Biochemist: The target is an antibiotic biosynthesis monooxygenase from Bacillota: MSNNRENVILYIRFKIKSGKKEEFRELLSANMRAMEHEPAFVSAVLSDDIDNSNEVTLFEIWKGTKESWLKEELPKPYRKRYENKLVDLIDERMISYLTPTNEWRTNLTNNKID

The starting antibody Fv, numbered sequentially along each chain, is: VH: QVQLQESGPGLVKPSETLSLTCTVSGFLKDLYYWHWVRQAPGKGLEWLGVINVNLMPVYNTPFTSRLTISVDTSKNQFSLKLSSVTAADTAVYYCAREKKDPLDHWGQGTLVTVSS VL: EIVLTQSPDFQSVTPKEKVTITCRASQSVESALHWYQQKPDQSPKLLIKHASTLVSGIPSRFSGSGSGTDFTLTINSLEAEDAATYYCQQSYGFLFTFGQGTKLEIK

Structural biologist: All structures and binding effects here are computed predictions, not experimental measurements.

Biochemist: Heavy Pro57, in CDR-H2, has no consistent target contact. What does Pro57His do?

Structural biologist: The modelled interaction gets stronger, making this mutant the incumbent, the design we build on. Histidine reaches Leu70 on a target helix, probably adding packing that proline cannot supply.

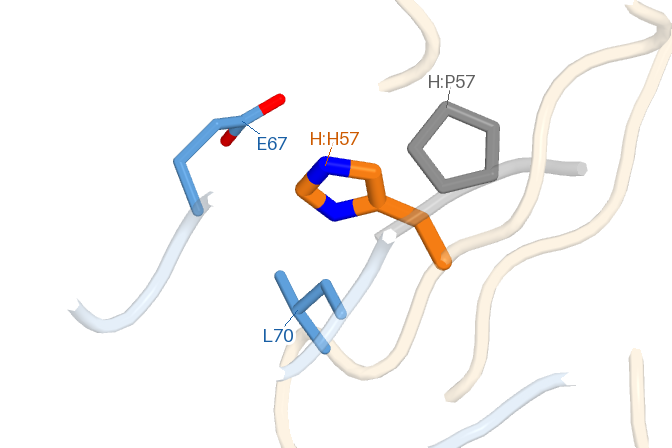
Heavy Pro57His near target Glu67 and Leu70, with the old side chain gray, the new one orange and target residues blue. These views use one predicted model apiece and draw its polar contacts as dashes; the text counts only contacts that most of the models share.

Biochemist: Heavy Asn54 hydrogen-bonds to a target strand's backbone at Arg93 and Ile95. Light Phe94 contacts target Leu74, Lys80 and Glu83, and light Phe96 also meets Lys80. What about heavy Asn54Pro + light Phe94Leu + light Phe96Asp?

Structural biologist: Together they are predicted to diminish binding sharply. Proline only grazes the strand, leucine sits against target Pro75, and aspartate finds no lasting partner. Proline cannot donate hydrogen bonds, but losing the aromatic rings may matter too.

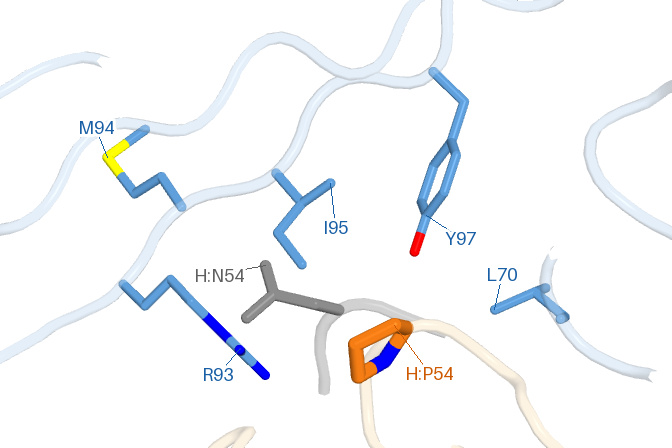
Heavy Asn54Pro beside target Arg93, Met94, Ile95 and Tyr97.

Biochemist: Heavy His57 rests against target Leu70. How does His57Asn compare?

Structural biologist: It weakens the modelled interaction. Asparagine makes no steady contact, which suggests that the larger ring is useful for reaching that leucine.

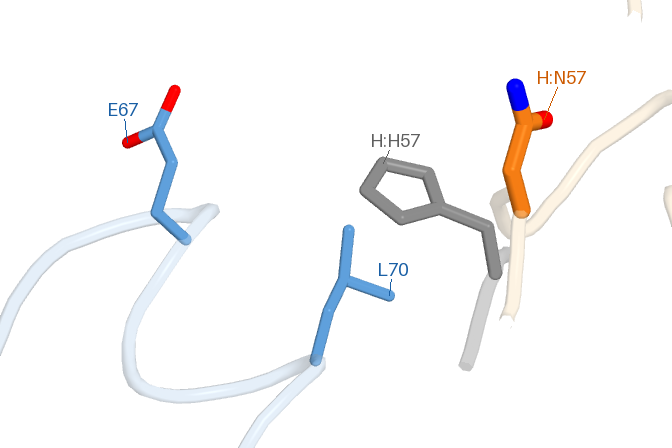
Heavy His57Asn with target Glu67 and Leu70.

Biochemist: And heavy His57Ile + light Phe94Tyr, changing the ring on target Leu70 and the one on target Leu74, Lys80 and Glu83?

Structural biologist: The modelled interaction gets much weaker. Isoleucine loses the contact, and tyrosine lies against target Pro75 instead. Hydrophobicity alone may be insufficient at heavy 57, or the added hydroxyl may fit poorly at light 94.

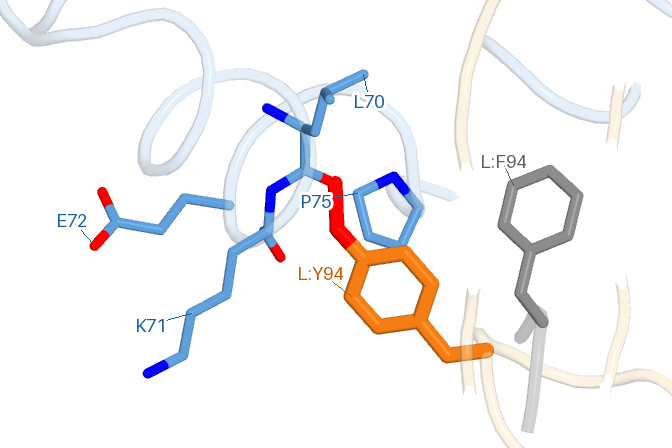
Light Phe94Tyr near target Leu70 and Pro75, with the old binder laid onto the new pose.

Biochemist: Heavy Leu55 skims target Lys66, Leu70 and Tyr97, while light Gly93 skims target Pro75, Pro77 and Lys80. What comes of heavy Leu55Trp + light Gly93Glu?

Structural biologist: Predicted binding is about the same, so the incumbent stays. Both replacements remain at the fringe, where bulk apparently adds little. Heavy His57 also loses its packing on target Leu70, so that contact alone cannot explain every outcome.

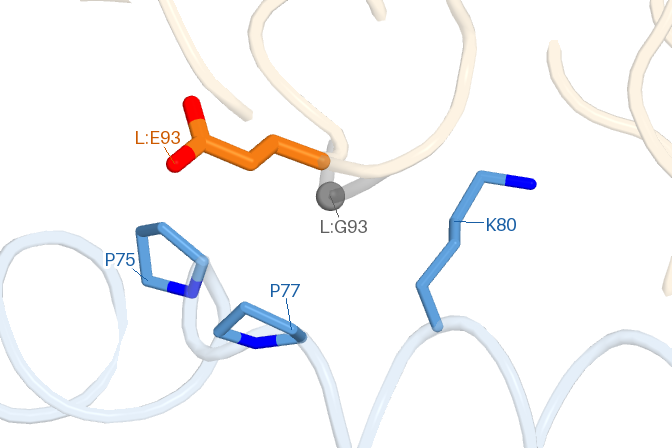
Light Gly93Glu near target Pro75, Pro77 and Lys80.

Biochemist: Heavy Met56 sits against target Leu74 and Ile95. What happens with Met56Arg?

Structural biologist: This mutation is predicted to diminish binding. Arginine contacts target Leu70 and Leu74 and forms a salt bridge with Glu83, but also approaches target Arg79 and Arg93. Repulsion, plus the cost of placing a charge among hydrophobic residues, probably outweighs the bridge.

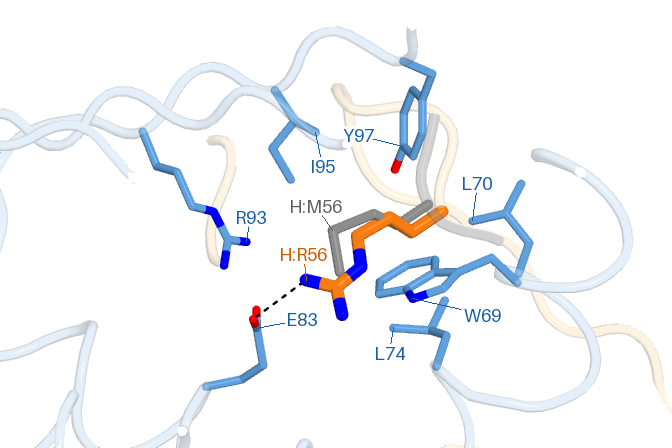
Heavy Met56Arg among target Leu70, Leu74, Glu83, Arg93 and Ile95.

Biochemist: In CDR-H3, heavy Glu98 forms a salt bridge with target Lys80. Does Glu98Asp change anything?

Structural biologist: The modelled interaction holds level, and the mutation is not kept. The shorter acid still reaches the lysine, so either length seems adequate.

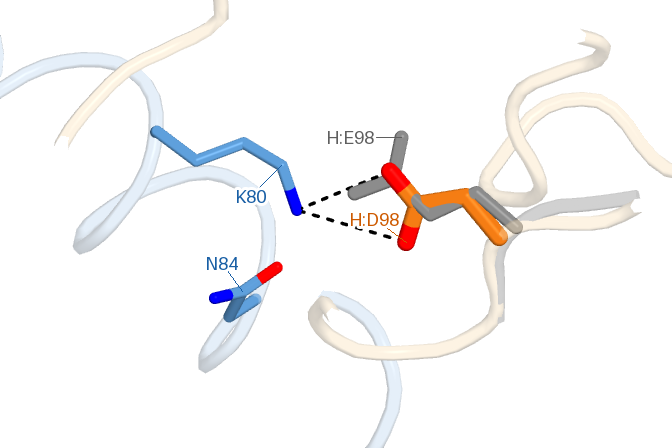
Heavy Glu98Asp with target Lys80 and Asn84.

Biochemist: Heavy Asp30, in CDR-H1, meets target Arg93 through packing, a salt bridge and a hydrogen bond to its backbone. Heavy Met56 still touches target Leu74 and Ile95. What about heavy Asp30Asn + heavy Met56Leu?

Structural biologist: The pair is predicted to boost binding and becomes the incumbent. Asparagine gives up the bridge, keeps the hydrogen bond and contacts target Glu92. Leucine adds target Trp69 to methionine's partners. Its branched shape may suit that hydrophobic patch, though either mutation could be responsible.

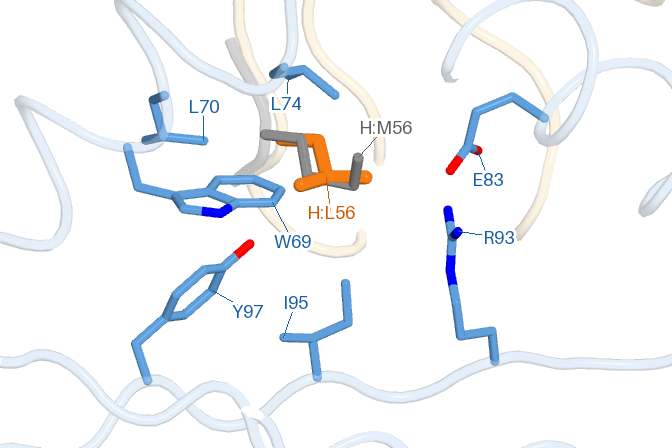
Heavy Met56Leu among target Trp69, Leu74 and Ile95.

Biochemist: Light Phe96, in CDR-L3, leans on target Lys80. How does Phe96His fare?

Structural biologist: There is little predicted difference, so phenylalanine stays. Histidine hydrogen-bonds to that lysine, as does the backbone of light Ser91, plausibly an even trade for the lost packing.

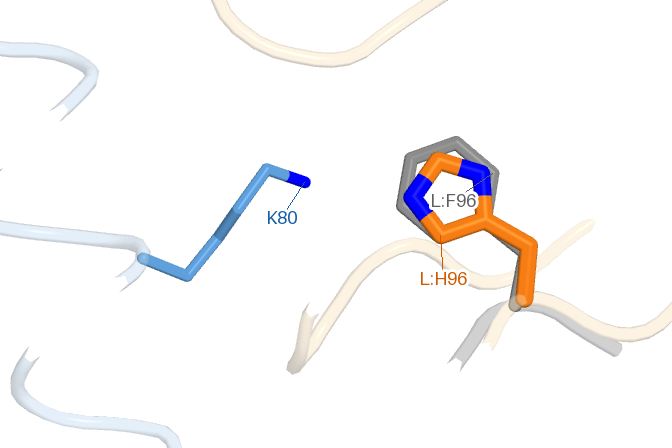
Light Phe96His beside target Lys80.

Biochemist: What about heavy Leu55Asp, where leucine only brushes target Lys66, Leu70 and Tyr97?

Structural biologist: The modelled interaction strengthens, and we carry this mutant forward. Aspartate forms a salt bridge with target Lys66, probably giving a nearly idle position a useful role. Next door, heavy Asn54 trades a hydrogen bond to target Arg93 for one to the Ile95 backbone.

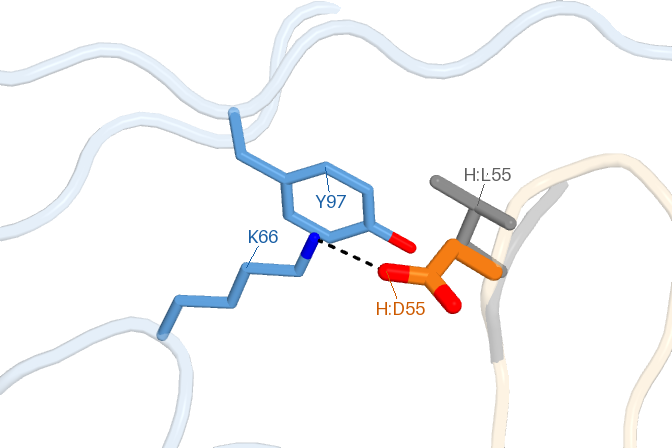
Heavy Leu55Asp near target Lys66 and Tyr97.

Biochemist: Heavy Asn30 and Asn54 hydrogen-bond to the target strand's backbone, and heavy His57 touches target Leu70. What does heavy Asn30Asp + heavy Asn54Gln + heavy His57Leu give?

Structural biologist: A far weaker modelled interaction. Aspartate regains the bridge to target Arg93 and glutamine touches target Ile95, but their backbone hydrogen bonds are gone, and leucine has no stable partner. Glutamine may be too long to align its amide, although this mutant cannot isolate that effect.

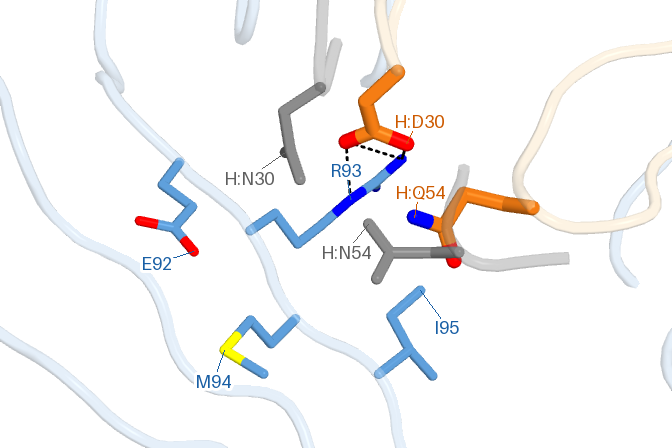
Heavy Asn54Gln + heavy Asn30Asp along target Glu92 to Ile95.

Biochemist: Heavy Tyr33 hydrogen-bonds to target Glu83. Heavy Asp101 pairs with target Lys80 and hydrogen-bonds to Asn84, while light Gly93 grazes the region around target Pro77. How about heavy Tyr33Trp + heavy Asp101Gly + light Gly93Thr?

Structural biologist: That combination is predicted to boost binding and takes over as incumbent. Tryptophan packs against target Glu83 and threonine against Pro77, while the new glycine makes hardly any contact. Added packing may outweigh the lost polar bonds, especially as heavy Glu98 still pairs with target Lys80. The individual contributions are unresolved.

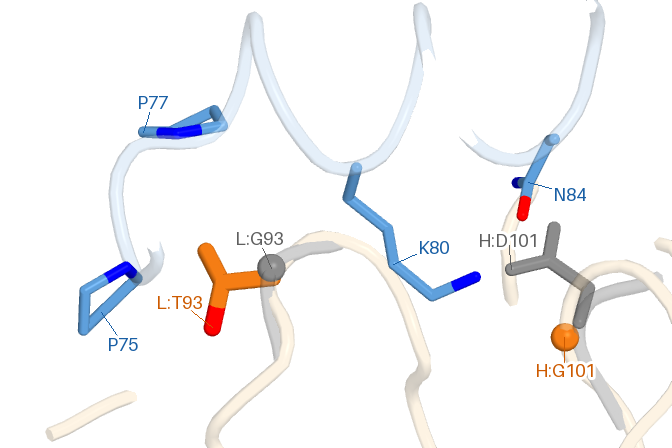
Light Gly93Thr + heavy Asp101Gly with target Pro75, Pro77, Lys80 and Asn84.

Biochemist: Heavy Leu56 contacts target Trp69, Leu74 and Ile95; heavy Lys100 contacts target Asn84 and Val87 and bridges to Asp88; light Phe94 covers target Leu74, Lys80 and Glu83. What follows from heavy Leu56Tyr + heavy Lys100Leu + light Phe94Lys?

Structural biologist: Predicted binding diminishes greatly. The antibody cannot be placed reliably, so its contacts offer no explanation. Crowding, a lost salt bridge and like charges near target Lys80 are only possibilities.

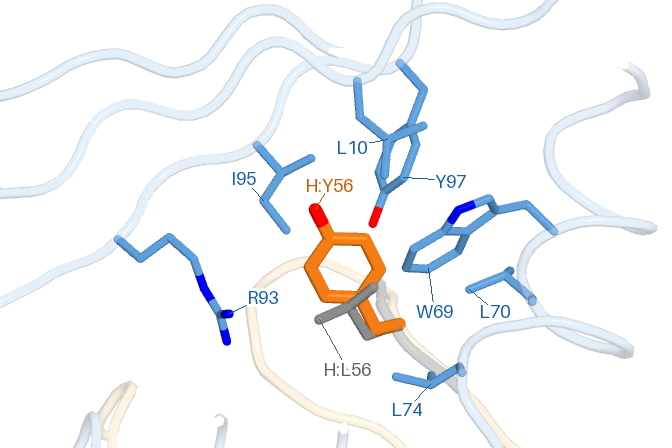
Heavy Leu56Tyr near target Trp69, Leu74 and Ile95, with the mutant laid onto the earlier design's pose.

Biochemist: Heavy Asn30 touches target Glu92 and bonds to the Arg93 backbone, and heavy Leu31 rests on target Val87 and Ile90. What about heavy Asn30Asp + heavy Leu31Gly?

Structural biologist: The modelled interaction is essentially unchanged, and the incumbent stands. Glycine scarcely reaches target Val87, but heavy Lys99 now packs there, and aspartate bridges to target Arg93. These gains may offset the losses.

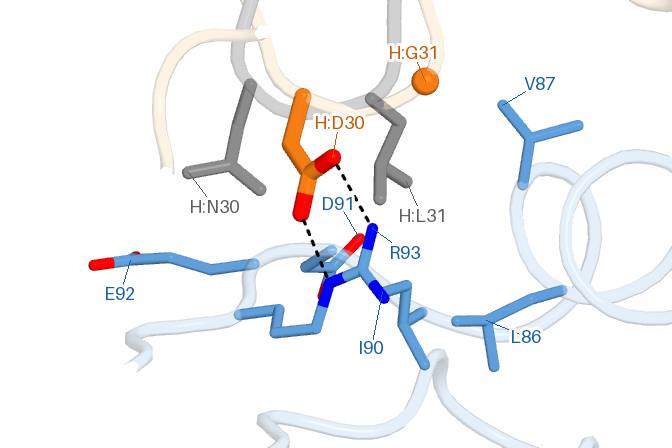
Heavy Asn30Asp + heavy Leu31Gly near target Val87, Ile90, Glu92 and Arg93.

Biochemist: Light Tyr92 lies against target Pro77, and light Phe94 against target Leu74, Lys80 and Glu83. How does light Tyr92Arg + light Phe94Glu do?

Structural biologist: It is predicted to diminish binding severely, and no trustworthy pose emerges. Charged side chains may substitute poorly for aromatic packing, but there are no dependable contacts to confirm that.

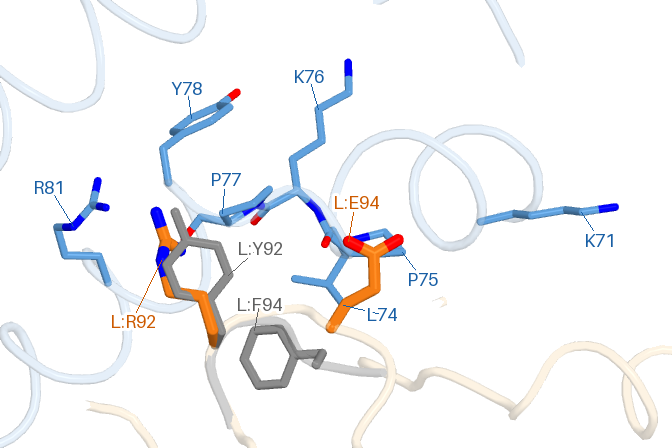
Light Tyr92Arg + light Phe94Glu near target Leu74, Pro75 and Pro77, with the mutant laid onto the earlier design's pose.

Biochemist: Which design comes out best overall?

Structural biologist: The incumbent, with heavy Asp30Asn + Tyr33Trp + Leu55Asp + Met56Leu + Pro57His + Asp101Gly and light Gly93Thr. Its interface is confidently modelled, and its predicted binding is far stronger than at the start: VH: QVQLQESGPGLVKPSETLSLTCTVSGFLKNLYWWHWVRQAPGKGLEWLGVINVNDLHVYNTPFTSRLTISVDTSKNQFSLKLSSVTAADTAVYYCAREKKGPLDHWGQGTLVTVSS VL: EIVLTQSPDFQSVTPKEKVTITCRASQSVESALHWYQQKPDQSPKLLIKHASTLVSGIPSRFSGSGSGTDFTLTINSLEAEDAATYYCQQSYTFLFTFGQGTKLEIK

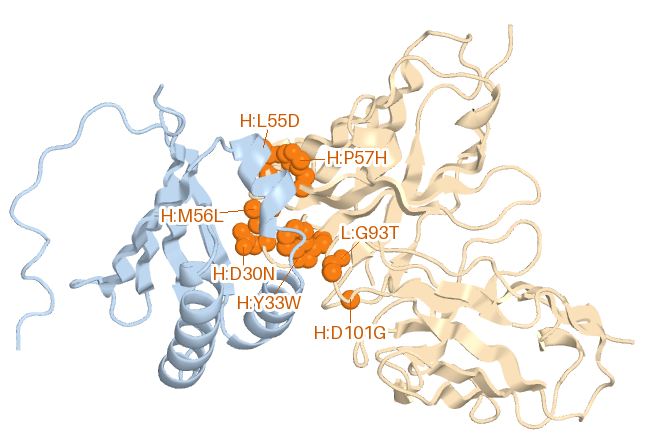
The final complex, with the target pale blue, the binder pale orange and side chains that differ from the start as orange spheres.

Biochemist: So what does this target want from a binder?

Structural biologist: The predictions favor a CDR-H2 that combines hydrogen bonding, charge pairing and packing: heavy Asn54 on the target strand's backbone, an acid at heavy 55 facing target Lys66, leucine at heavy 56 against target Trp69, Leu74 and Ile95, and histidine at heavy 57 on target Leu70. Single mutations support heavy Asp55 and His57 most directly.

Around that loop, they favor either acid at heavy 98 for target Lys80, and keeping light Tyr92 and Phe94 against the target's helical surface. Heavy Asn30 is favored alongside heavy Leu56, while heavy Trp33, heavy Gly101 and light Thr93 are favored as a set.

The predictions argue against arginine at heavy 56, near the target's own arginines, and against giving up heavy His57. Every mutant replacing heavy Asn54 or light Phe94 is also predicted to bind far more weakly, so both are worth preserving, although neither is ever changed alone.